How can one set of loops suit a surface where greasy side chains lie right beside acidic and basic ones? That is the problem this site on flagellar assembly factor FliW 1, from Wolinella succinogenes, poses for a nanobody. Every structure and outcome here is a computer prediction, with no experiment behind it.

Target: MVYELKSPLLGFEEIKEFDLVEVDEMFAKIKAINNPSIEITLANPYALREYSFDIPAYIQALLDINAQSKVRVFCTVVIQNPIDESRVNFLAPLIFNDDNQTAAQIALSIKDYPDFSVADKIKNYVKE

Starting nanobody: DVQLQESGGGLVQAGGSLRLSCAASGSLLKMLLLGWWRQAPGKEREFVARIVLLKYIKLADSVKGRFTISIDSAENTLALQMNRLKPEDTAVYYCFAFDVSLYWGQGTQVTVSS

A model of the two together, with the target as the first chain:
Amino acid sequence: MVYELKSPLLGFEEIKEFDLVEVDEMFAKIKAINNPSIEITLANPYALREYSFDIPAYIQALLDINAQSKVRVFCTVVIQNPIDESRVNFLAPLIFNDDNQTAAQIALSIKDYPDFSVADKIKNYVKE
Amino acid sequence: DVQLQESGGGLVQAGGSLRLSCAASGSLLKMLLLGWWRQAPGKEREFVARIVLLKYIKLADSVKGRFTISIDSAENTLALQMNRLKPEDTAVYYCFAFDVSLYWGQGTQVTVSS
């Protein structure tokens, strides 16, 4: 499903639209429409840990979010070699509004969320 | 681009065993997620087994205790050992791999006769 990006992605500021594909309950990916060579791995933070945050008012306005909105949340993954050193950014969630196919990345403050990390190892949270 | 090719499917009687293999053109050791899905005629594709980070295994409830998933790093293959097969295991089995891109094999037919 193609989403319009209403705020810049960190490191990929020229992306305006991307196609979101869920892979399983833990992972998803996005592919930039205007540059298909750019693909970004996402993780479902609720499948990895206890995770909650307040969506800032400006993001709610950008995405037209209200109490009836159907939203999904994913965090970006940086794949590493070896693969078990791969990291997830819990301080910069992507919010997807499925009612209107818009998305934005939020920058959460570590002051407000001291237990979140920009580069936390996925293996810390994956158990059998 | 990684190409995946399944082998090892076939016809087997209920209670029998099969071992599926998935050969890859690129290193499976670089994949975040490796696994197997299956699709029976007229049904949606369903999860069977996966490995996360080359280590953390999940199996569907319907196959726990009967199926084993593994990686052979020397052969660069993903395997699915299927024991005590039932007619309801009849399906096309697909290998998949995921890093930033999602790769699927062409599928191999498994038919379990009673």
């Amino acid at each position: 499903m193609v989403y319009e990006l209403k705020s810049p992605l960190l490191g990929f500021e020229e992306i305006k639209e991307f196609d979101l594909v869920e892979v399983d309950e833990m992972f998803a990916k996005i592919k930039a429409i205007n540059n298909p060579s750019i693909e970004i791995t996402l993780a479902n933070p609720y499948a990895l840990r206890e995770y909650s945050f307040d969506i800032p008012a400006y993001i709610q306005a950008l995405l037209d979010i209200n109490a009836q909105s159907k939203v999904r949340v994913f965090c970006t993954v940086v794949i590493q070699n070896p693969i078990d050193e791969s990291r997830v950014n819990f301080l910069a969630p992507l919010i997807f509004n499925d009612d209107n196919q818009t998305a934005a990345q939020i920058a959460l403050s570590i002051k407000d969320y001291p237990d979140f990390s920009v580069a936390d190892k996925i293996k810390n949270y994956v158990k059998e | 681009d990684v190409q995946l090719q399944e082998s090892g499917g076939g016809l087997v009687q209920a209670g029998g065993s099969l071992r599926l293999s998935c050969a890859a053109s690129g290193s499976l050791l670089k994949m975040l997620l490796l696994g197997w899905w299956r699709q029976a005629p007229g049904k949606e594709r369903e999860f069977v087994a996966r490995i996360v980070l080359l280590k953390y295994i999940k199996l569907a409830d319907s196959v726990k205790g009967r199926f084993t998933i593994s990686i052979d790093s020397a052969e660069n293959t993903l395997a699915l050992q299927m024991n005590r097969l039932k007619p309801e295991d009849t399906a096309v089995y697909y290998c998949f791999a995921f890093d930033v891109s999602l790769y699927w094999g062409q599928g191999t037919q498994v038919t379990v006769s009673s």

Residues are numbered sequentially along each chain, not by an antibody scheme. Each mutant carries substitutions in the nanobody and is compared with the baseline, the best design so far. CDR1, CDR2 and CDR3 are its binding loops.

## Mutant 1

Problem: Would M31V in CDR1 with L102V in CDR3 strengthen the grip?

Solution: No, the predicted grip weakens. In the baseline, binder Met31 only grazes target Ile83, and binder Leu102 grazes target Val23 and Lys29. With two shorter valines, the mutant cannot be placed reliably. Such marginal contacts do not explain the loss, and neither substitution can be singled out.

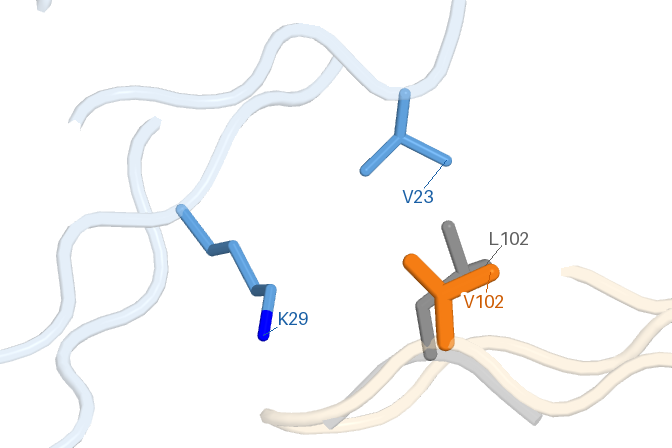
L102V near target Val23 and Lys29, with the old side chain gray, the new one orange and target residues blue. Here and below, any dashes link polar atoms that lie close in one sampled model; some don't hold up in repeat predictions, and the text doesn't count them.

## Mutant 2

Problem: Is there any binding penalty from L32F in CDR1?

Solution: Yes, a penalty is predicted. Binder Leu32 rests against target Phe27 and Ile83, whereas the mutant has no trustworthy bound structure. Phenylalanine is also hydrophobic, so its larger, rigid ring may be the difficulty.

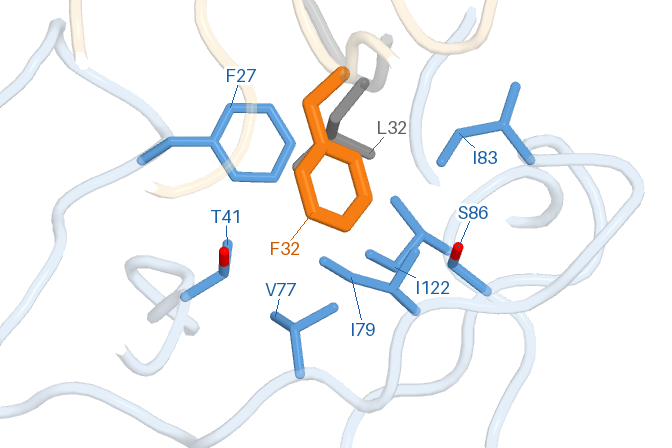
L32F with target Phe27, Ile79, Ile83 and their neighbours.

## Mutant 3

Problem: Does L32M in CDR1 with F98K in CDR3 favour binding or disfavour it?

Solution: The pair is predicted to disfavour it. Besides altering Leu32, it removes the binder ring that lies against target Val23, Phe27, Lys29 and Thr41. No dependable complex emerges. A lysine could repel target Lys29, though the methionine may also contribute.

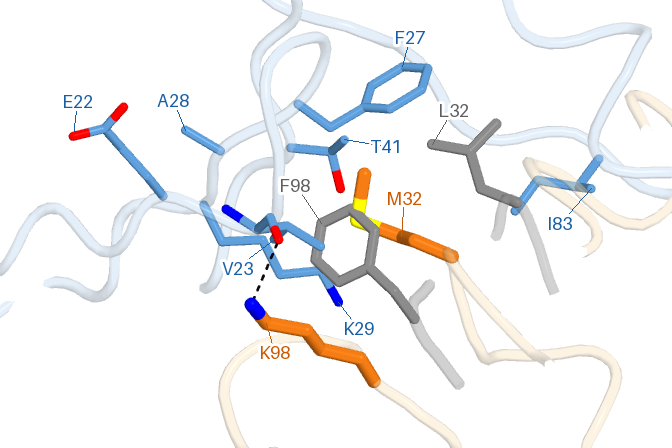
L32M and F98K with target Val23, Phe27, Lys29, Thr41 and Ile83.

## Mutant 4

Problem: Say plainly whether L54I in CDR2 helps or harms binding.

Solution: Neither, really, in the prediction. Isoleucine touches target Ile83 just as leucine does, and binder Leu32 picks up target Ile79. Position 54 seems to tolerate a differently branched hydrophobic side chain. The baseline keeps leucine.

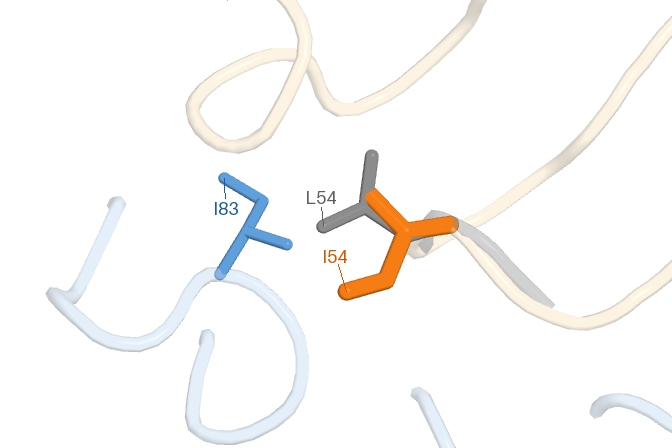
L54I beside target Ile83.

## Mutant 5

Problem: How does F98N in CDR3 compare with the baseline?

Solution: It probably underperforms. The modelled binding mode becomes uncertain once binder Phe98 is replaced, this time with no accompanying substitution. A small polar amide presumably cannot cover target Val23, Phe27 and the carbon stem of Lys29 as a ring does.

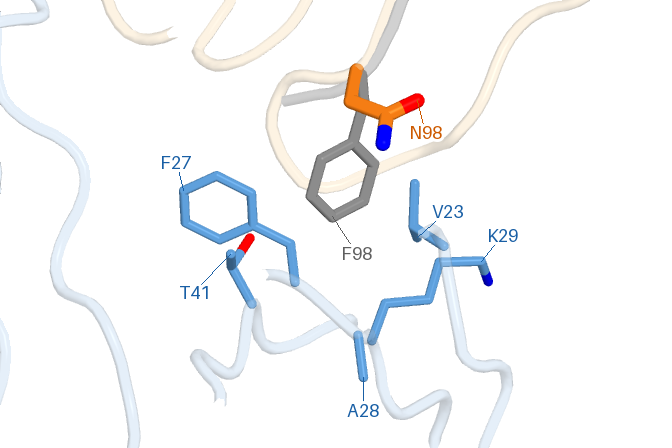
F98N laid onto the baseline's pose, with target Val23, Phe27, Lys29 and Thr41.

## Mutant 6

Problem: With M31Y in CDR1, is binding increased, decreased or unchanged?

Solution: Predicted binding is about unchanged. Tyrosine, like methionine, only skims target Ile83, so its extra bulk probably has little to press against. Elsewhere the binder gains contacts with target Met26, Ile79 and Lys127 and loses one with Asp84. The substitution is not kept.

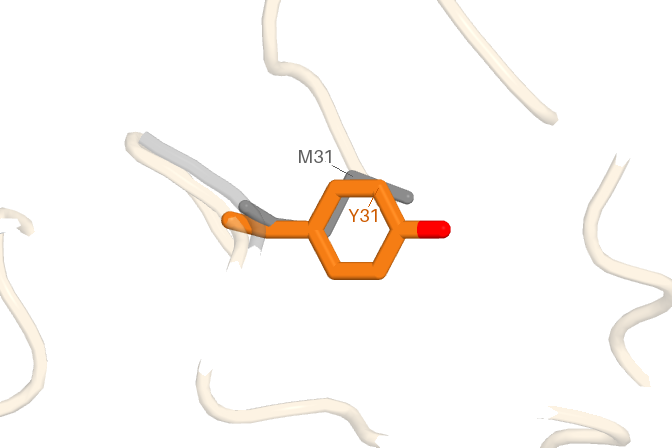
M31Y, with no target residue close enough to be drawn.

## Mutant 7

Problem: Would R50K in CDR2 tighten the nanobody's hold?

Solution: Yes, the predicted hold tightens. Binder Arg50 hardly reaches target Glu25 and Met26, but Lys50 forms salt bridges with Asp24 and Glu25. The charge is the same, so lysine's compact tip may simply sit better by this acidic pair.

Meanwhile, binder Lys58 trades its bridge to Glu25 for a hydrogen bond to the target's Lys127 backbone. Binder Val52 loses target Phe27, and binder Leu32 gains Ile79. R50K joins the baseline.

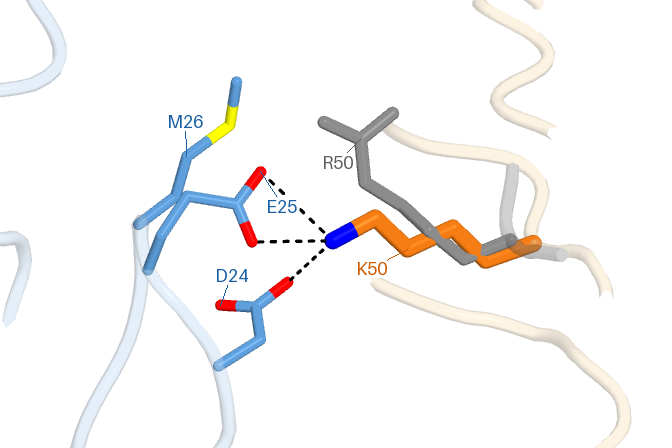
R50K with target Asp24, Glu25 and Met26.

## Mutant 8

Problem: Do F98V and V100N, both in CDR3, carry a binding penalty?

Solution: Yes, a large one is predicted. Binder Phe98 gives way to a much smaller side chain, and Val100, which leans on target Glu39, turns polar. No convincing complex results. Loss of the ring is a plausible cause given F98N, but this pair cannot establish it.

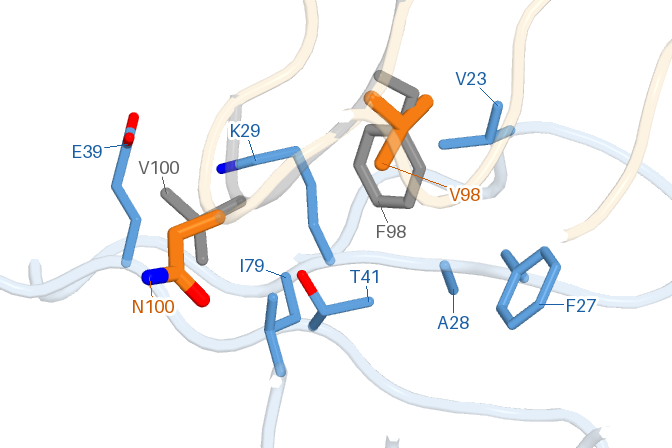
F98V and V100N with target Val23, Phe27, Lys29, Glu39 and Thr41.

## Mutant 9

Problem: Is binding favoured or disfavoured by V52Y in CDR2 with V100T in CDR3?

Solution: It is strongly favoured in the prediction. Binder Val52 touches only target Val126, while Tyr52 also lies against Asp24, Met26 and Phe27 and hydrogen-bonds to Asp24. Binder Thr100 keeps valine's contact with target Glu39, adds Ile40 and hydrogen-bonds to Thr41. Binder Leu33 loses target Phe27.

Each new residue pairs a nonpolar surface with a hydroxyl, which likely suits this mixed site. Their shares of the gain are unresolved, and both enter the baseline.

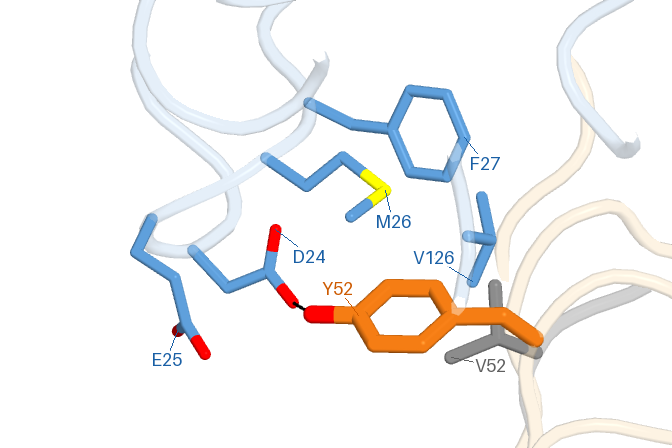
V52Y with target Asp24, Met26, Phe27 and Val126.

## Mutant 10

Problem: Do L33F in CDR1 and Y56F in CDR2 together help or harm binding?

Solution: They harm predicted binding greatly. Binder Leu33 just brushes target Val23, Asp24 and Phe27, and binder Tyr56 rests on target Lys123 and Val126. The mutant's placement is unreliable. Crowding at 33 or the missing hydroxyl at 56 could be responsible, although that hydroxyl has no modelled hydrogen bond to the target.

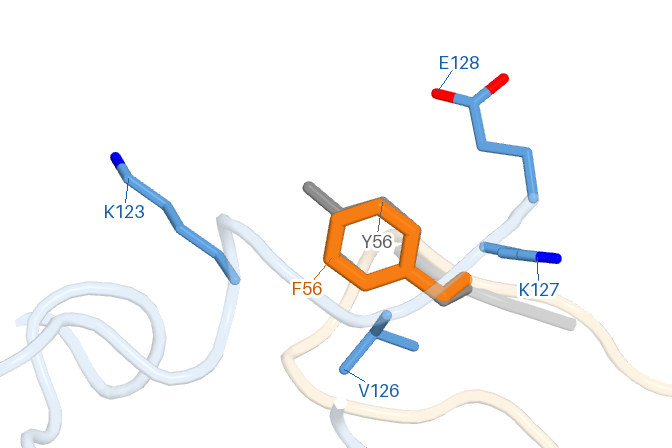
Y56F with target Lys123, Val126, Lys127 and Glu128.

## Mutant 11

Problem: Evaluate L32W in CDR1 with L102I in CDR3 against the baseline.

Solution: The mutant probably underperforms by a wide margin. Binder Trp32 keeps leucine's contacts with target Phe27, Ile79 and Ile83, adds Thr41, Val77 and Ser86, and hydrogen-bonds to Thr41. Binder Ile102 adds target Lys29 to Val23, and the binder's Thr100 backbone bonds to Lys29. These gains do not explain the result. Tryptophan may fit only with strain, but it is not tested alone.

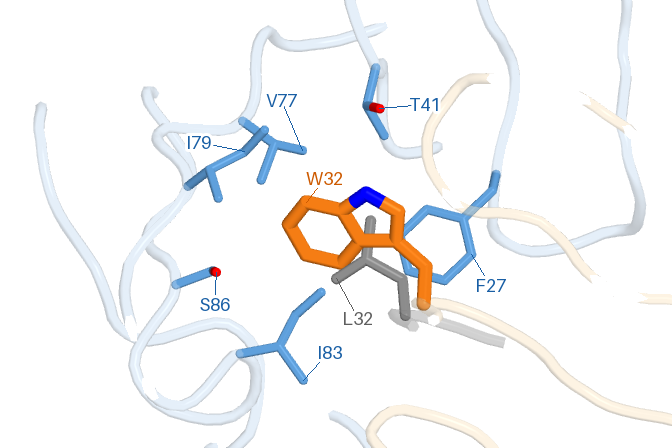
L32W with target Phe27, Thr41, Val77, Ile79, Ile83 and Ser86.

## Mutant 12

Problem: Classify binding after K58D in CDR2 and F98D in CDR3 as increased, decreased or unchanged.

Solution: It is sharply decreased in the prediction. Binder Lys58, at the fringe of target Lys127 and Glu128, becomes an aspartate close to the like-charged Glu25. Binder Asp98 forms a salt bridge with target Lys29 but gives up the ring's broad packing. The binder's Asp99 backbone also bonds to Lys29, while Thr100 loses its contacts with target Glu39, Ile40 and Thr41. Repulsion and lost packing may both outweigh the new bonds.

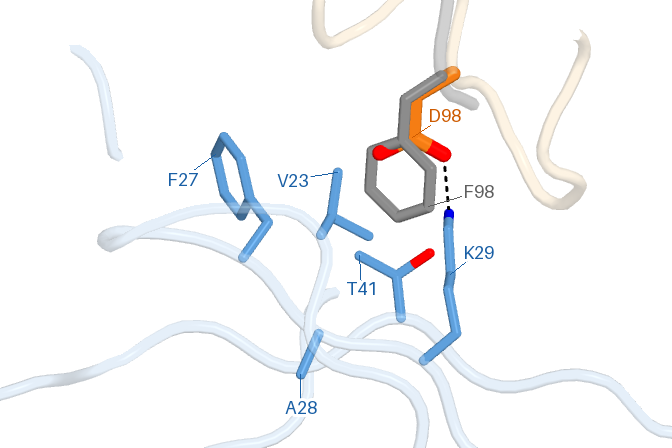
F98D with target Val23, Phe27, Lys29 and Thr41.

## Mutant 13

Problem: Would K50R with L53I, both in CDR2, strengthen the grip?

Solution: No, the predicted grip is far weaker. Binder Arg50 retains the salt bridges to target Asp24 and Glu25 and also presses on Asp24, so missing bridges are not the cause. Binder Ile53 keeps target Asp84, Ile122 and Lys123 but loses Ile83, perhaps because it branches nearer the backbone. Mutant 7 already favours lysine over arginine, so isoleucine cannot take all the blame.

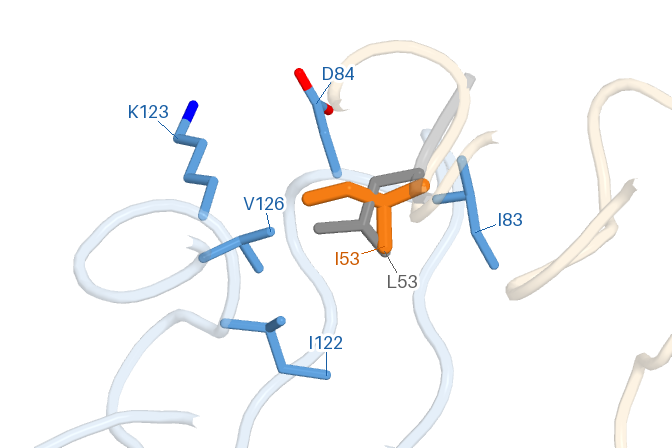
L53I with target Ile83, Asp84, Ile122 and Lys123.

## Mutant 14

Problem: Is there a binding penalty from L32F in CDR1 on the present baseline?

Solution: Yes, a heavy one is predicted. Binder Phe32 reaches target Thr41, Val77 and Ser86 as well as leucine's partners Phe27, Ile79 and Ile83. Binder Tyr52 and Thr100 also gain hydrogen bonds, to target Glu25 and Lys29 respectively. The contacts alone offer no explanation, but phenylalanine has now lost ground in two backgrounds, suggesting that leucine's shape matters more than added surface.

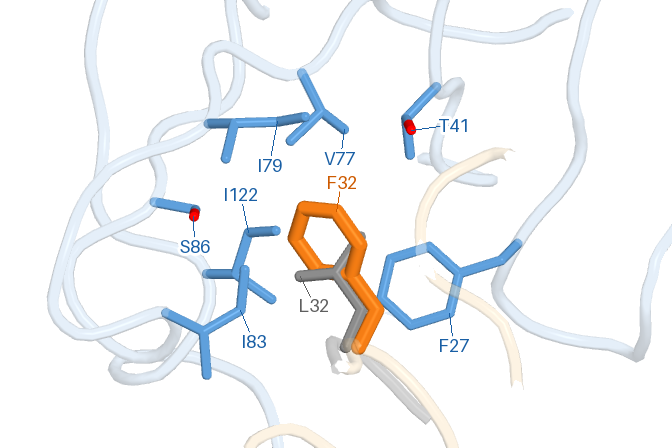
L32F with target Phe27, Thr41, Val77, Ile79, Ile83 and Ser86.

## Mutant 15

Problem: Does Y52L in CDR2 favour binding or disfavour it?

Solution: It strongly disfavours predicted binding. Binder Leu52 still touches target Met26, Phe27 and Val126, but both the packing and the hydrogen bond with Asp24 vanish. New contacts elsewhere, including a salt bridge from binder Lys55 to target Glu128, do not compensate. This lone substitution suggests that tyrosine's reach and hydroxyl matter beyond simple hydrophobicity.

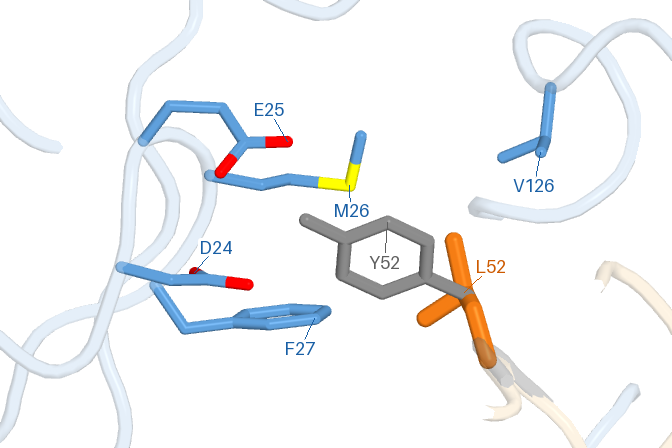
Y52L with target Asp24, Met26, Phe27 and Val126.

## Mutant 16

Problem: Say whether L54V in CDR2 with L102E in CDR3 helps or harms binding.

Solution: It helps, according to the prediction. Binder Val54 preserves leucine's contact with target Ile83. Binder Glu102 still touches target Val23 and adds packing and a salt bridge with Lys29, this time with the Phe98 ring in place. Binder Lys58 regains its bridge to target Glu25, while Thr100 loses Ile40. Charge pairing is a plausible cause, though neither substitution is isolated. Both are kept.

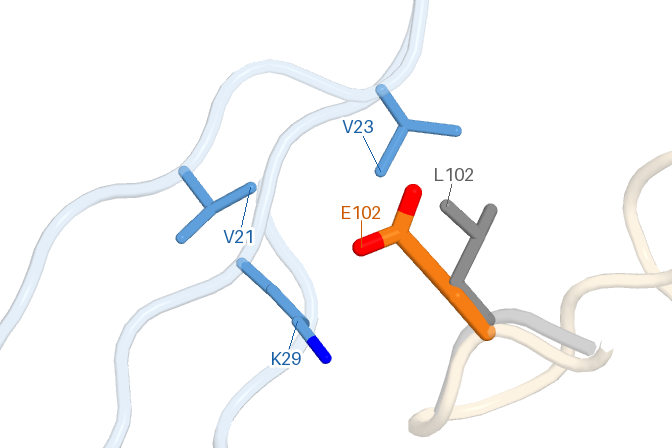
L102E with target Val21, Val23 and Lys29.

## What the target wants

The best design is mutant 16, carrying R50K, V52Y, L54V, V100T and L102E. Its interface is confidently modelled, and it is predicted to bind far better than the start.

Final nanobody: DVQLQESGGGLVQAGGSLRLSCAASGSLLKMLLLGWWRQAPGKEREFVAKIYLVKYIKLADSVKGRFTISIDSAENTLALQMNRLKPEDTAVYYCFAFDTSEYWGQGTQVTVSS

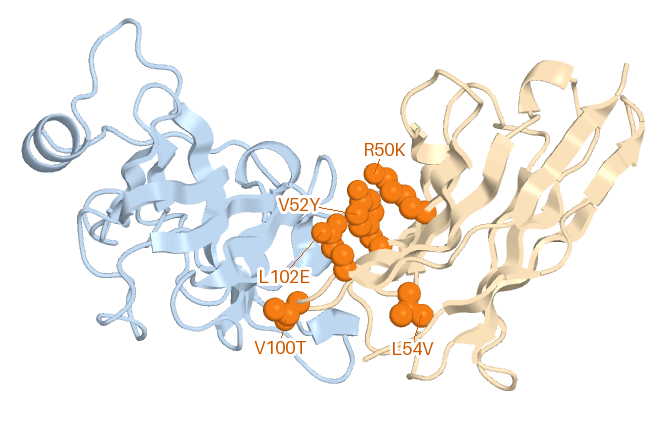
The whole final complex, with the target pale blue, the binder pale orange and side chains that differ from the start as orange spheres.

The predictions favour a hydrophobic core with binder Leu32 against target Phe27, Ile79 and Ile83, and binder Phe98 across target Val23, Phe27, Lys29 and Thr41. Binder position 52 is best served by tyrosine, which combines packing with a hydrogen bond to target Asp24. Around this core they favour complementary charges: binder Lys50 by target Asp24 and Glu25 and, less certainly, binder Lys58 by Glu25 and Glu102 by Lys29.

Binder Leu53 and Tyr56, which cover the target's Ile122 to Glu128 stretch, are worth keeping, although neither is tested alone. Position 54 appears to accept several branched hydrophobic side chains. The predictions argue against aromatic bulk at 32, replacing the rings at 52 or 98, and an acid near target Glu25. Extra contacts alone are a poor guide to predicted binding at this site.